A nanobody against a KTSC domain-containing protein

Target, the KTSC domain-containing protein: MPAPLPQRAPRLRGAVPRIRRQPIRSTSIHEVGYDPDTRMLDVKFIGGGLYRYADVPPFLHEALLIAPSPGRFVNERIRGRFGCHRIG

Starting nanobody, numbered sequentially along its chain: QVQLVQSGGGLVQAGGSLRLSCAASVRLSSLAFMGWYRQAPGKQRELVADIYIGGYPIYADSGKGRFTISRDNAKNTVYLQMNRLKPEDTAVYYCHALYKGVPGQEAWGQGTQVTVSS

Nothing here comes from an experiment: the structures and all effects on binding are computed predictions.

1. The combination Y59F, L98S and K100L is likely very detrimental to binding, relative to the starting design. Beforehand, binder Y59 in CDR2 makes a backbone hydrogen bond to target R81, while in CDR3 L98 rests on target I66 and P68 and K100 grazes that isoleucine. The variant has no reliable pose. Serine plausibly gives up nonpolar packing, but no one substitution can be blamed. The starting design remains the running best.

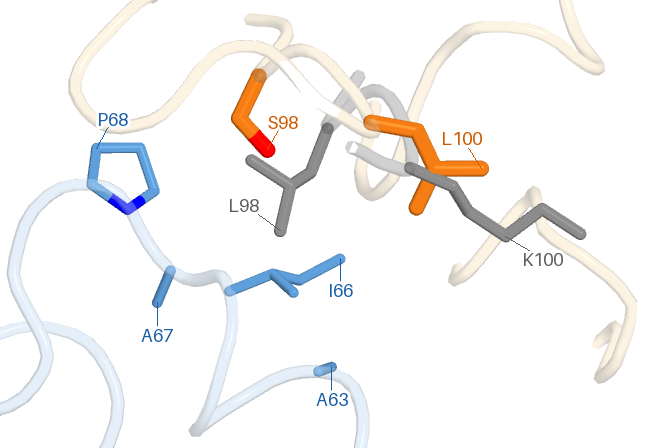
L98S and K100L near target A63, I66, A67 and P68, with old side chains in gray, new ones in orange and target residues in blue. In every panel, a dashed line is a polar contact in that particular model; the description keeps to bonds found in a majority of the models.

2. K100S on its own sharply lowers predicted affinity. Lysine and serine both merely brush target I66, so the contacts do not explain the loss. Even a position at the edge of the interface can be sensitive, and the binder keeps K100.

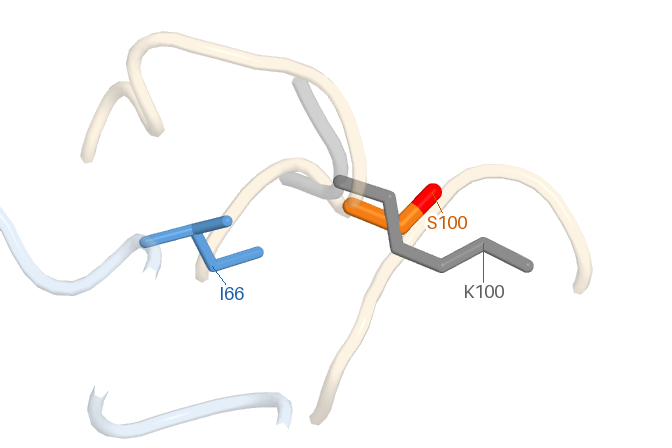
K100S beside target I66.

3. When Y52R is modeled, the complex is strongly destabilized. In the running best, this CDR2 tyrosine lies against target F59 and L60 and hydrogen-bonds to target R77. The variant cannot be placed with confidence. Arginine is probably a poor match because it removes a ring from a nonpolar patch and brings positive charge toward target R77. The tyrosine stays.

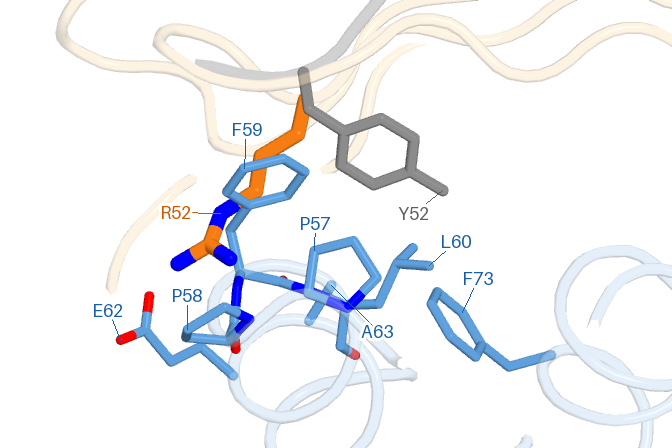
Y52R, laid onto the earlier design's pose, near target F59, L60, E62, A63 and F73.

4. The I58W variant's predicted affinity falls steeply. In CDR2, isoleucine touches target L60 and R81, whereas tryptophan keeps only the R81 contact. The effect spreads: binder Y52 parts from target L60, and binder Y37 and Y52 lose their hydrogen bonds to target R77. The larger ring seems to push its neighbors out of position, and the substitution is dropped.

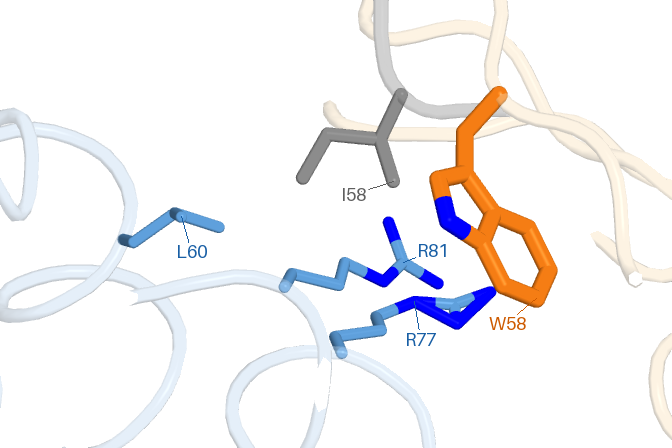
I58W with target L60, R77 and R81.

5. With Y56E and Y59N, the binder is predicted to bind far less tightly. Binder Y56 in CDR2 had covered target P57 and F59, a nonpolar surface that a carboxylate would be expected to suit poorly. Binder Y59 had reached target R81 through a backbone hydrogen bond, which leaves the role of its side chain unclear. No dependable pose emerges, and neither substitution is kept.

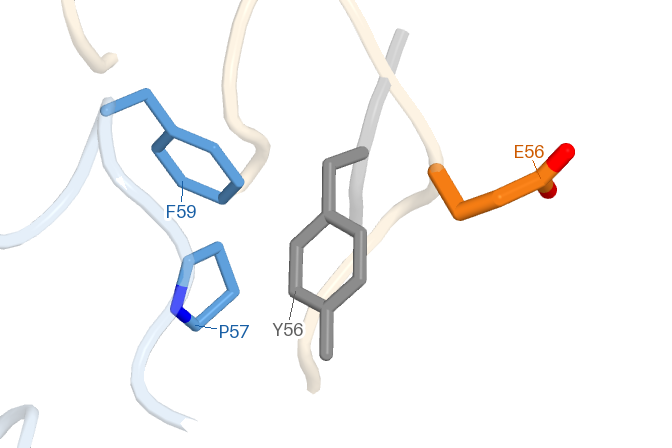
Y56E with target P57 and F59.

6. The pair F33Y and G54E is predicted to benefit binding, relative to the running best. At position 33 in CDR1, tyrosine sits against target A63, F73 and R77, just as phenylalanine did. In CDR2, glycine had no lasting contact, and E54 now leans on target F59, presumably through the carbon portion of its side chain. Preserving the ring while adding packing may explain the gain, though the two effects are not separated. Both substitutions enter the new running best.

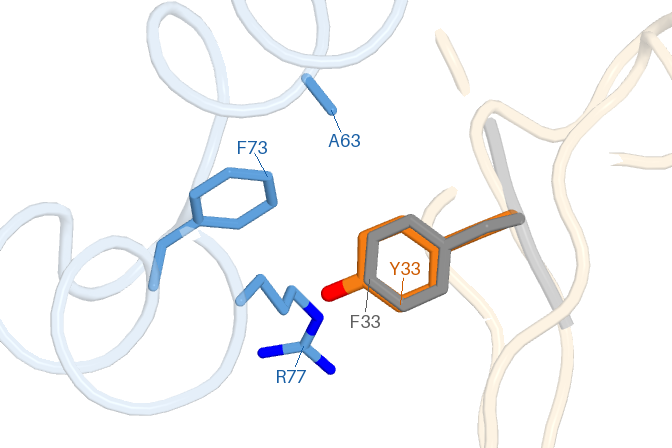
F33Y with target A63, F73 and R77.

7. Together, I58L and E106Q greatly lower predicted affinity. Binder I58 had fitted against target L60, R77 and R81, while E106 in CDR3 had touched target P68 and formed a salt bridge with target R72. Leucine branches differently and glutamine lacks the charge, so either could matter. The variant's pose is too uncertain to tell, and the step 6 design stands.

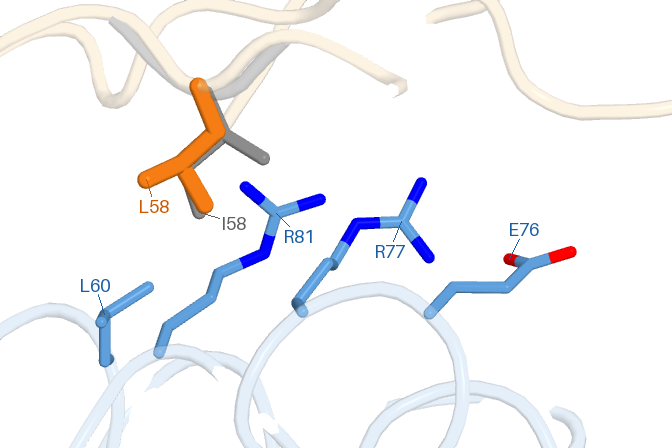
I58L, overlaid on the earlier design's pose, with target L60, E76, R77 and R81.

8. When Y52V and I58E are modeled, the complex is much less stable. Both original residues contact target L60 and R77, and the replacements yield no trustworthy arrangement. Valine lacks the reach and hydroxyl of tyrosine. Glutamate might seem a good partner for target R77 and R81, but it also puts charge where isoleucine supplied nonpolar packing. Both are discarded.

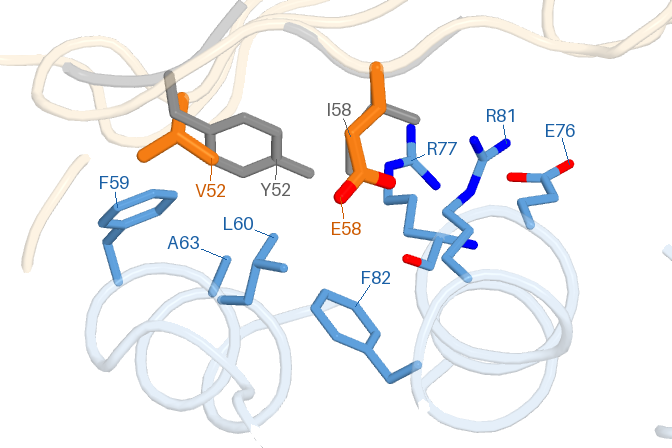
Y52V and I58E, placed on the earlier design's pose, with target F59, L60, R77 and R81.

9. The Y52G variant's computed affinity decreases greatly. Glycine leaves no side chain to cover target F59 and L60 or to hydrogen-bond with target R77, and it may also loosen CDR2. The variant's placement is unresolved. Taken with step 3, this suggests that the site depends on the tyrosine's particular shape and chemistry, and the running best retains it.

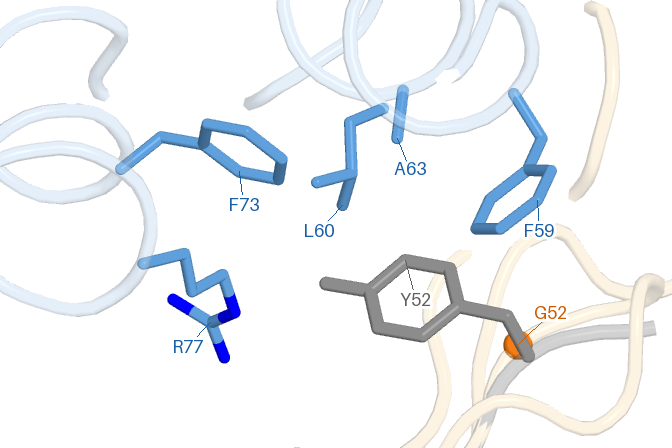
Y52G, superimposed on the earlier design's pose, with target F59, L60, A63, F73 and R77.

10. With Y56F, the binder is predicted to bind about as tightly as before. Tyrosine contacts target F59 in the running best; phenylalanine holds that contact and adds target P57, while binder E54 loses touch with target F59. The hydroxyl at position 56 therefore looks dispensable. With no clear gain, the running best is unchanged.

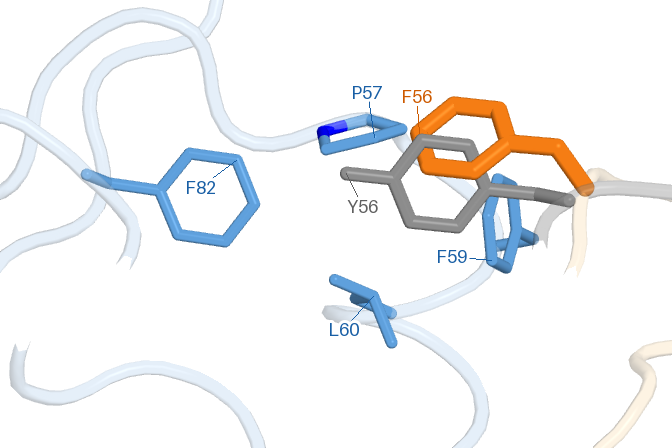
Y56F with target P57, F59, L60 and F82.

11. The set Y52L, E54V and L98W is expected to be highly detrimental to binding. Binder Y52 and E54 had shared target F59, and binder L98 had rested on target I66. Leucine at 52 cannot reproduce the hydrogen bond to target R77, and tryptophan at 98 may be too large. These remain guesses without a credible pose, and none of the substitutions carries forward.

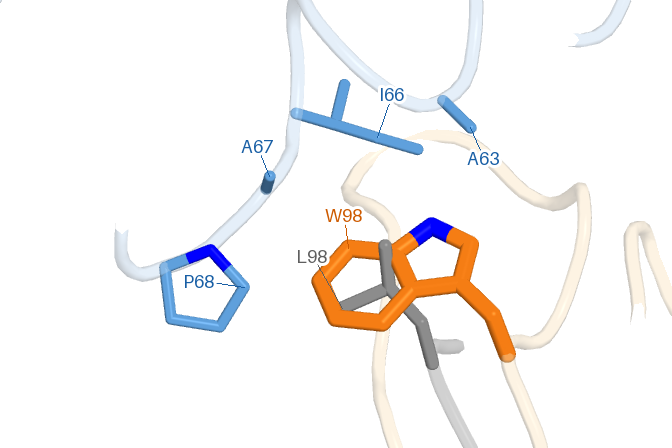
L98W with target A63, I66, A67 and P68.

12. Y56D with L98I lowers predicted affinity by a wide margin. Aspartate replaces the ring that lay on target F59 with a short, charged group. Isoleucine keeps the nonpolar character that suited target I66, but branches closer to the backbone. The new contacts cannot be read reliably, so the cost of each is unknown, and both are set aside.

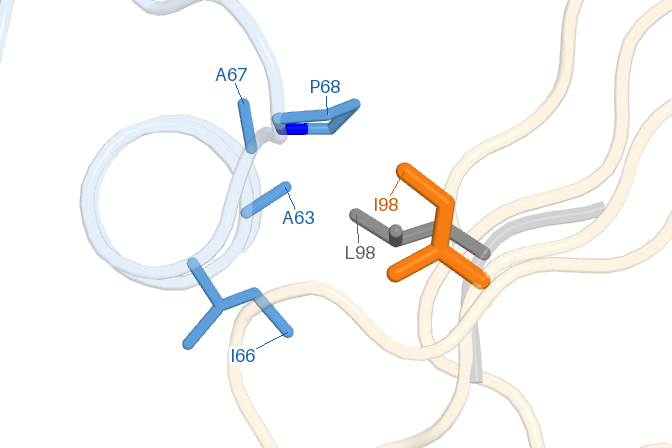
L98I, laid onto the earlier design's pose, with target A63, I66, A67 and P68.

13. When Y56T, Y59W and L98F are modeled, the complex is severely destabilized. The original residues meet target F59, R81 and I66, respectively, and the variant finds no convincing pose. Threonine may cover too little of the target's phenylalanine, while the larger rings at binder positions 59 and 98 may crowd their surroundings. The step 6 design remains the running best.

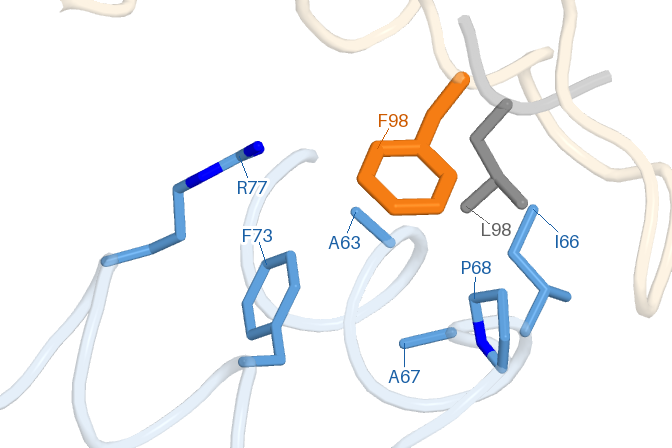
L98F with target A63, I66, A67, P68, F73 and R77.

14. The predicted affinity of the variant carrying L98V and E106Y drops sharply. Valine shortens the side chain that reached target I66. Tyrosine might still lie against target P68, but it cannot replace glutamate's salt bridge to target R72. The pose is too doubtful to confirm either explanation, and the pair is not kept.

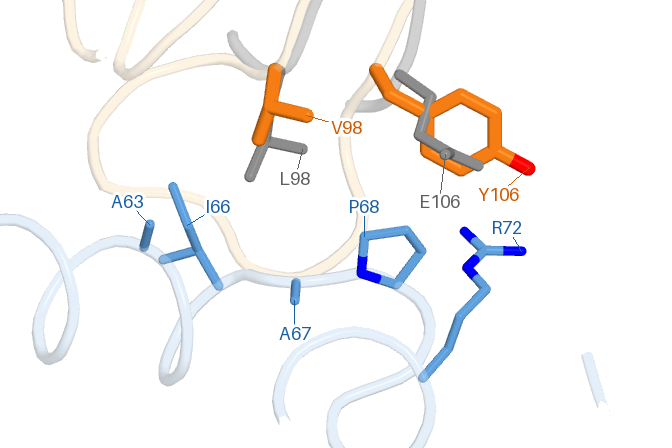
E106Y and L98V, overlaid on the earlier design's pose, with target I66, P68 and R72.

15. With Y99V, P103R and Q105R in CDR3, the binder is predicted to bind more tightly. Where proline had no persistent contact, R103 hydrogen-bonds to the backbone of target R25 and A67 and lies along target I66 and P70, despite approaching the positive charge of target R25. Binder position 99 still only grazes target I66, and position 105 has no stable contact before or after. Binder Y33 loses its packing with target F73, and binder E106 its salt bridge with target R72. R103 is the most visible candidate for the gain, but it is not tested alone. All three join the running best.

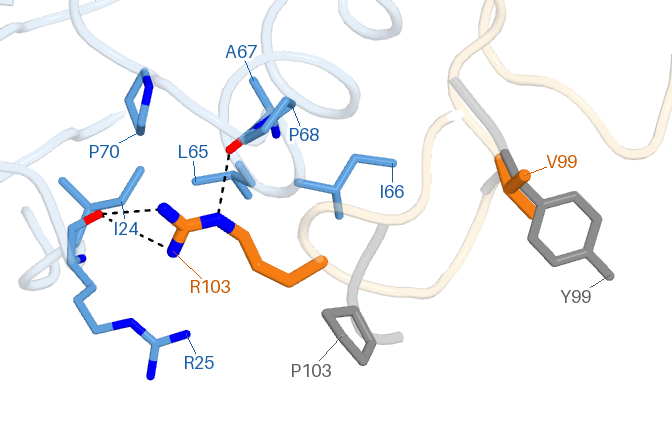
P103R and Y99V with target R25, I66, A67 and P70.

16. K100R is predicted to be roughly neutral for binding, relative to the running best. Lysine only skims target I66, whereas arginine forms a salt bridge with target E62. The cost of shedding water may offset that pairing. Alongside step 2, this suggests a preference for a long, positive side chain here, and the lysine stays.

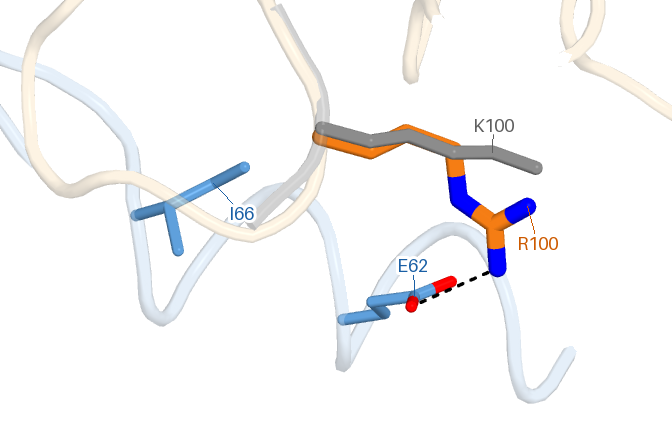
K100R with target E62 and I66.

17. V102R raises predicted affinity. Valine and arginine both make only glancing contact with target I66, so direct contacts do not account for the improvement. Elsewhere, binder L98 gains packing with target A67, binder I58 leaves target L60, and the binder's framework K64 comes near the like charge of target R81. A small shift in CDR3 or in the binder's seating is a possible cause. The substitution is carried forward.

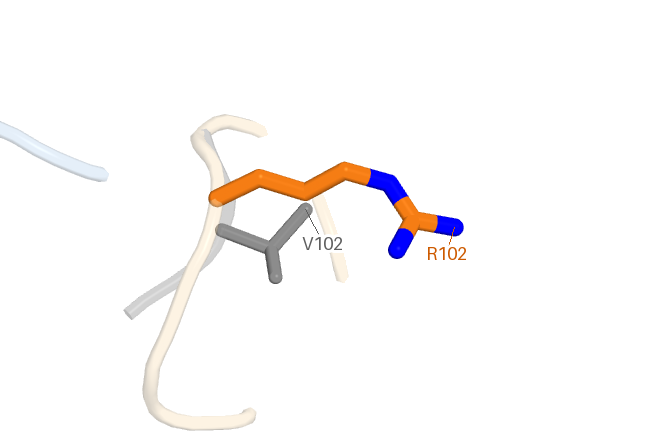
V102R, with no target residue close enough to be drawn.

18. When Y52G, Y56F and G104F are modeled, the complex is greatly destabilized. Y52G, which removes the side chain that meets target F59, L60 and R77, is damaging alone in step 9, whereas Y56F, beside target F59, is tolerated in step 10. Binder G104 had made a backbone-to-backbone hydrogen bond with target I66. A bulky ring could obstruct that approach, but the pose is uncertain and Y52G may be enough to explain the loss. None is kept.

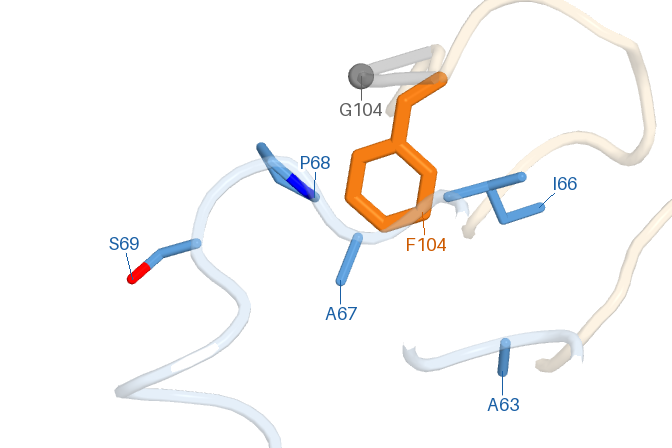
G104F, placed on the earlier design's pose, with target A63, I66, A67, P68 and S69.

The best design overall comes from step 17. It carries F33Y, G54E, Y99V, V102R, P103R and Q105R, has a confidently modeled interface, and is predicted to bind far better than the starting nanobody.

Final sequence: QVQLVQSGGGLVQAGGSLRLSCAASVRLSSLAYMGWYRQAPGKQRELVADIYIEGYPIYADSGKGRFTISRDNAKNTVYLQMNRLKPEDTAVYYCHALVKGRRGREAWGQGTQVTVSS

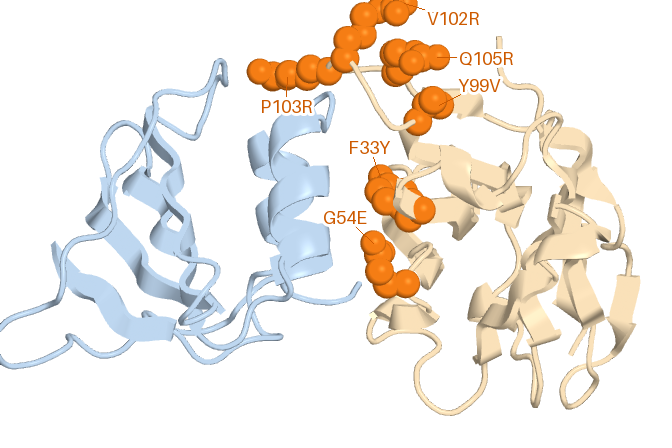
The whole final complex, with the target in pale blue, the binder in pale orange and side chains that differ from the start as orange spheres.

The predictions favor a binder that surrounds target R77 with polar partners and covers the nonpolar helical surface nearby. Binder D50 supplies a salt bridge to that arginine, Y33, Y37 and Y52 supply hydrogen bonds, and L47 and I58 pack against it. Position 52 favors tyrosine, whose ring also covers target F59 and L60. Position 56 accepts tyrosine or phenylalanine against target F59, with binder E54 alongside, and position 58 does best with isoleucine, next to the backbone hydrogen bond from binder Y59 to target R81.

Around target I66, the favored CDR3 has leucine at 98, glycine at 104 making a backbone hydrogen bond, and arginine at 103 reaching the target's backbone. Lysine or arginine at 100 and arginine at 102 are also favored, for reasons the contacts leave open. The predictions argue most directly against arginine or glycine at binder position 52, tryptophan at 58 and serine at 100. Small or acidic residues at 56 and replacements at 59, 98, 104 and 106 also call for caution, although the evidence against them comes only from combined substitutions.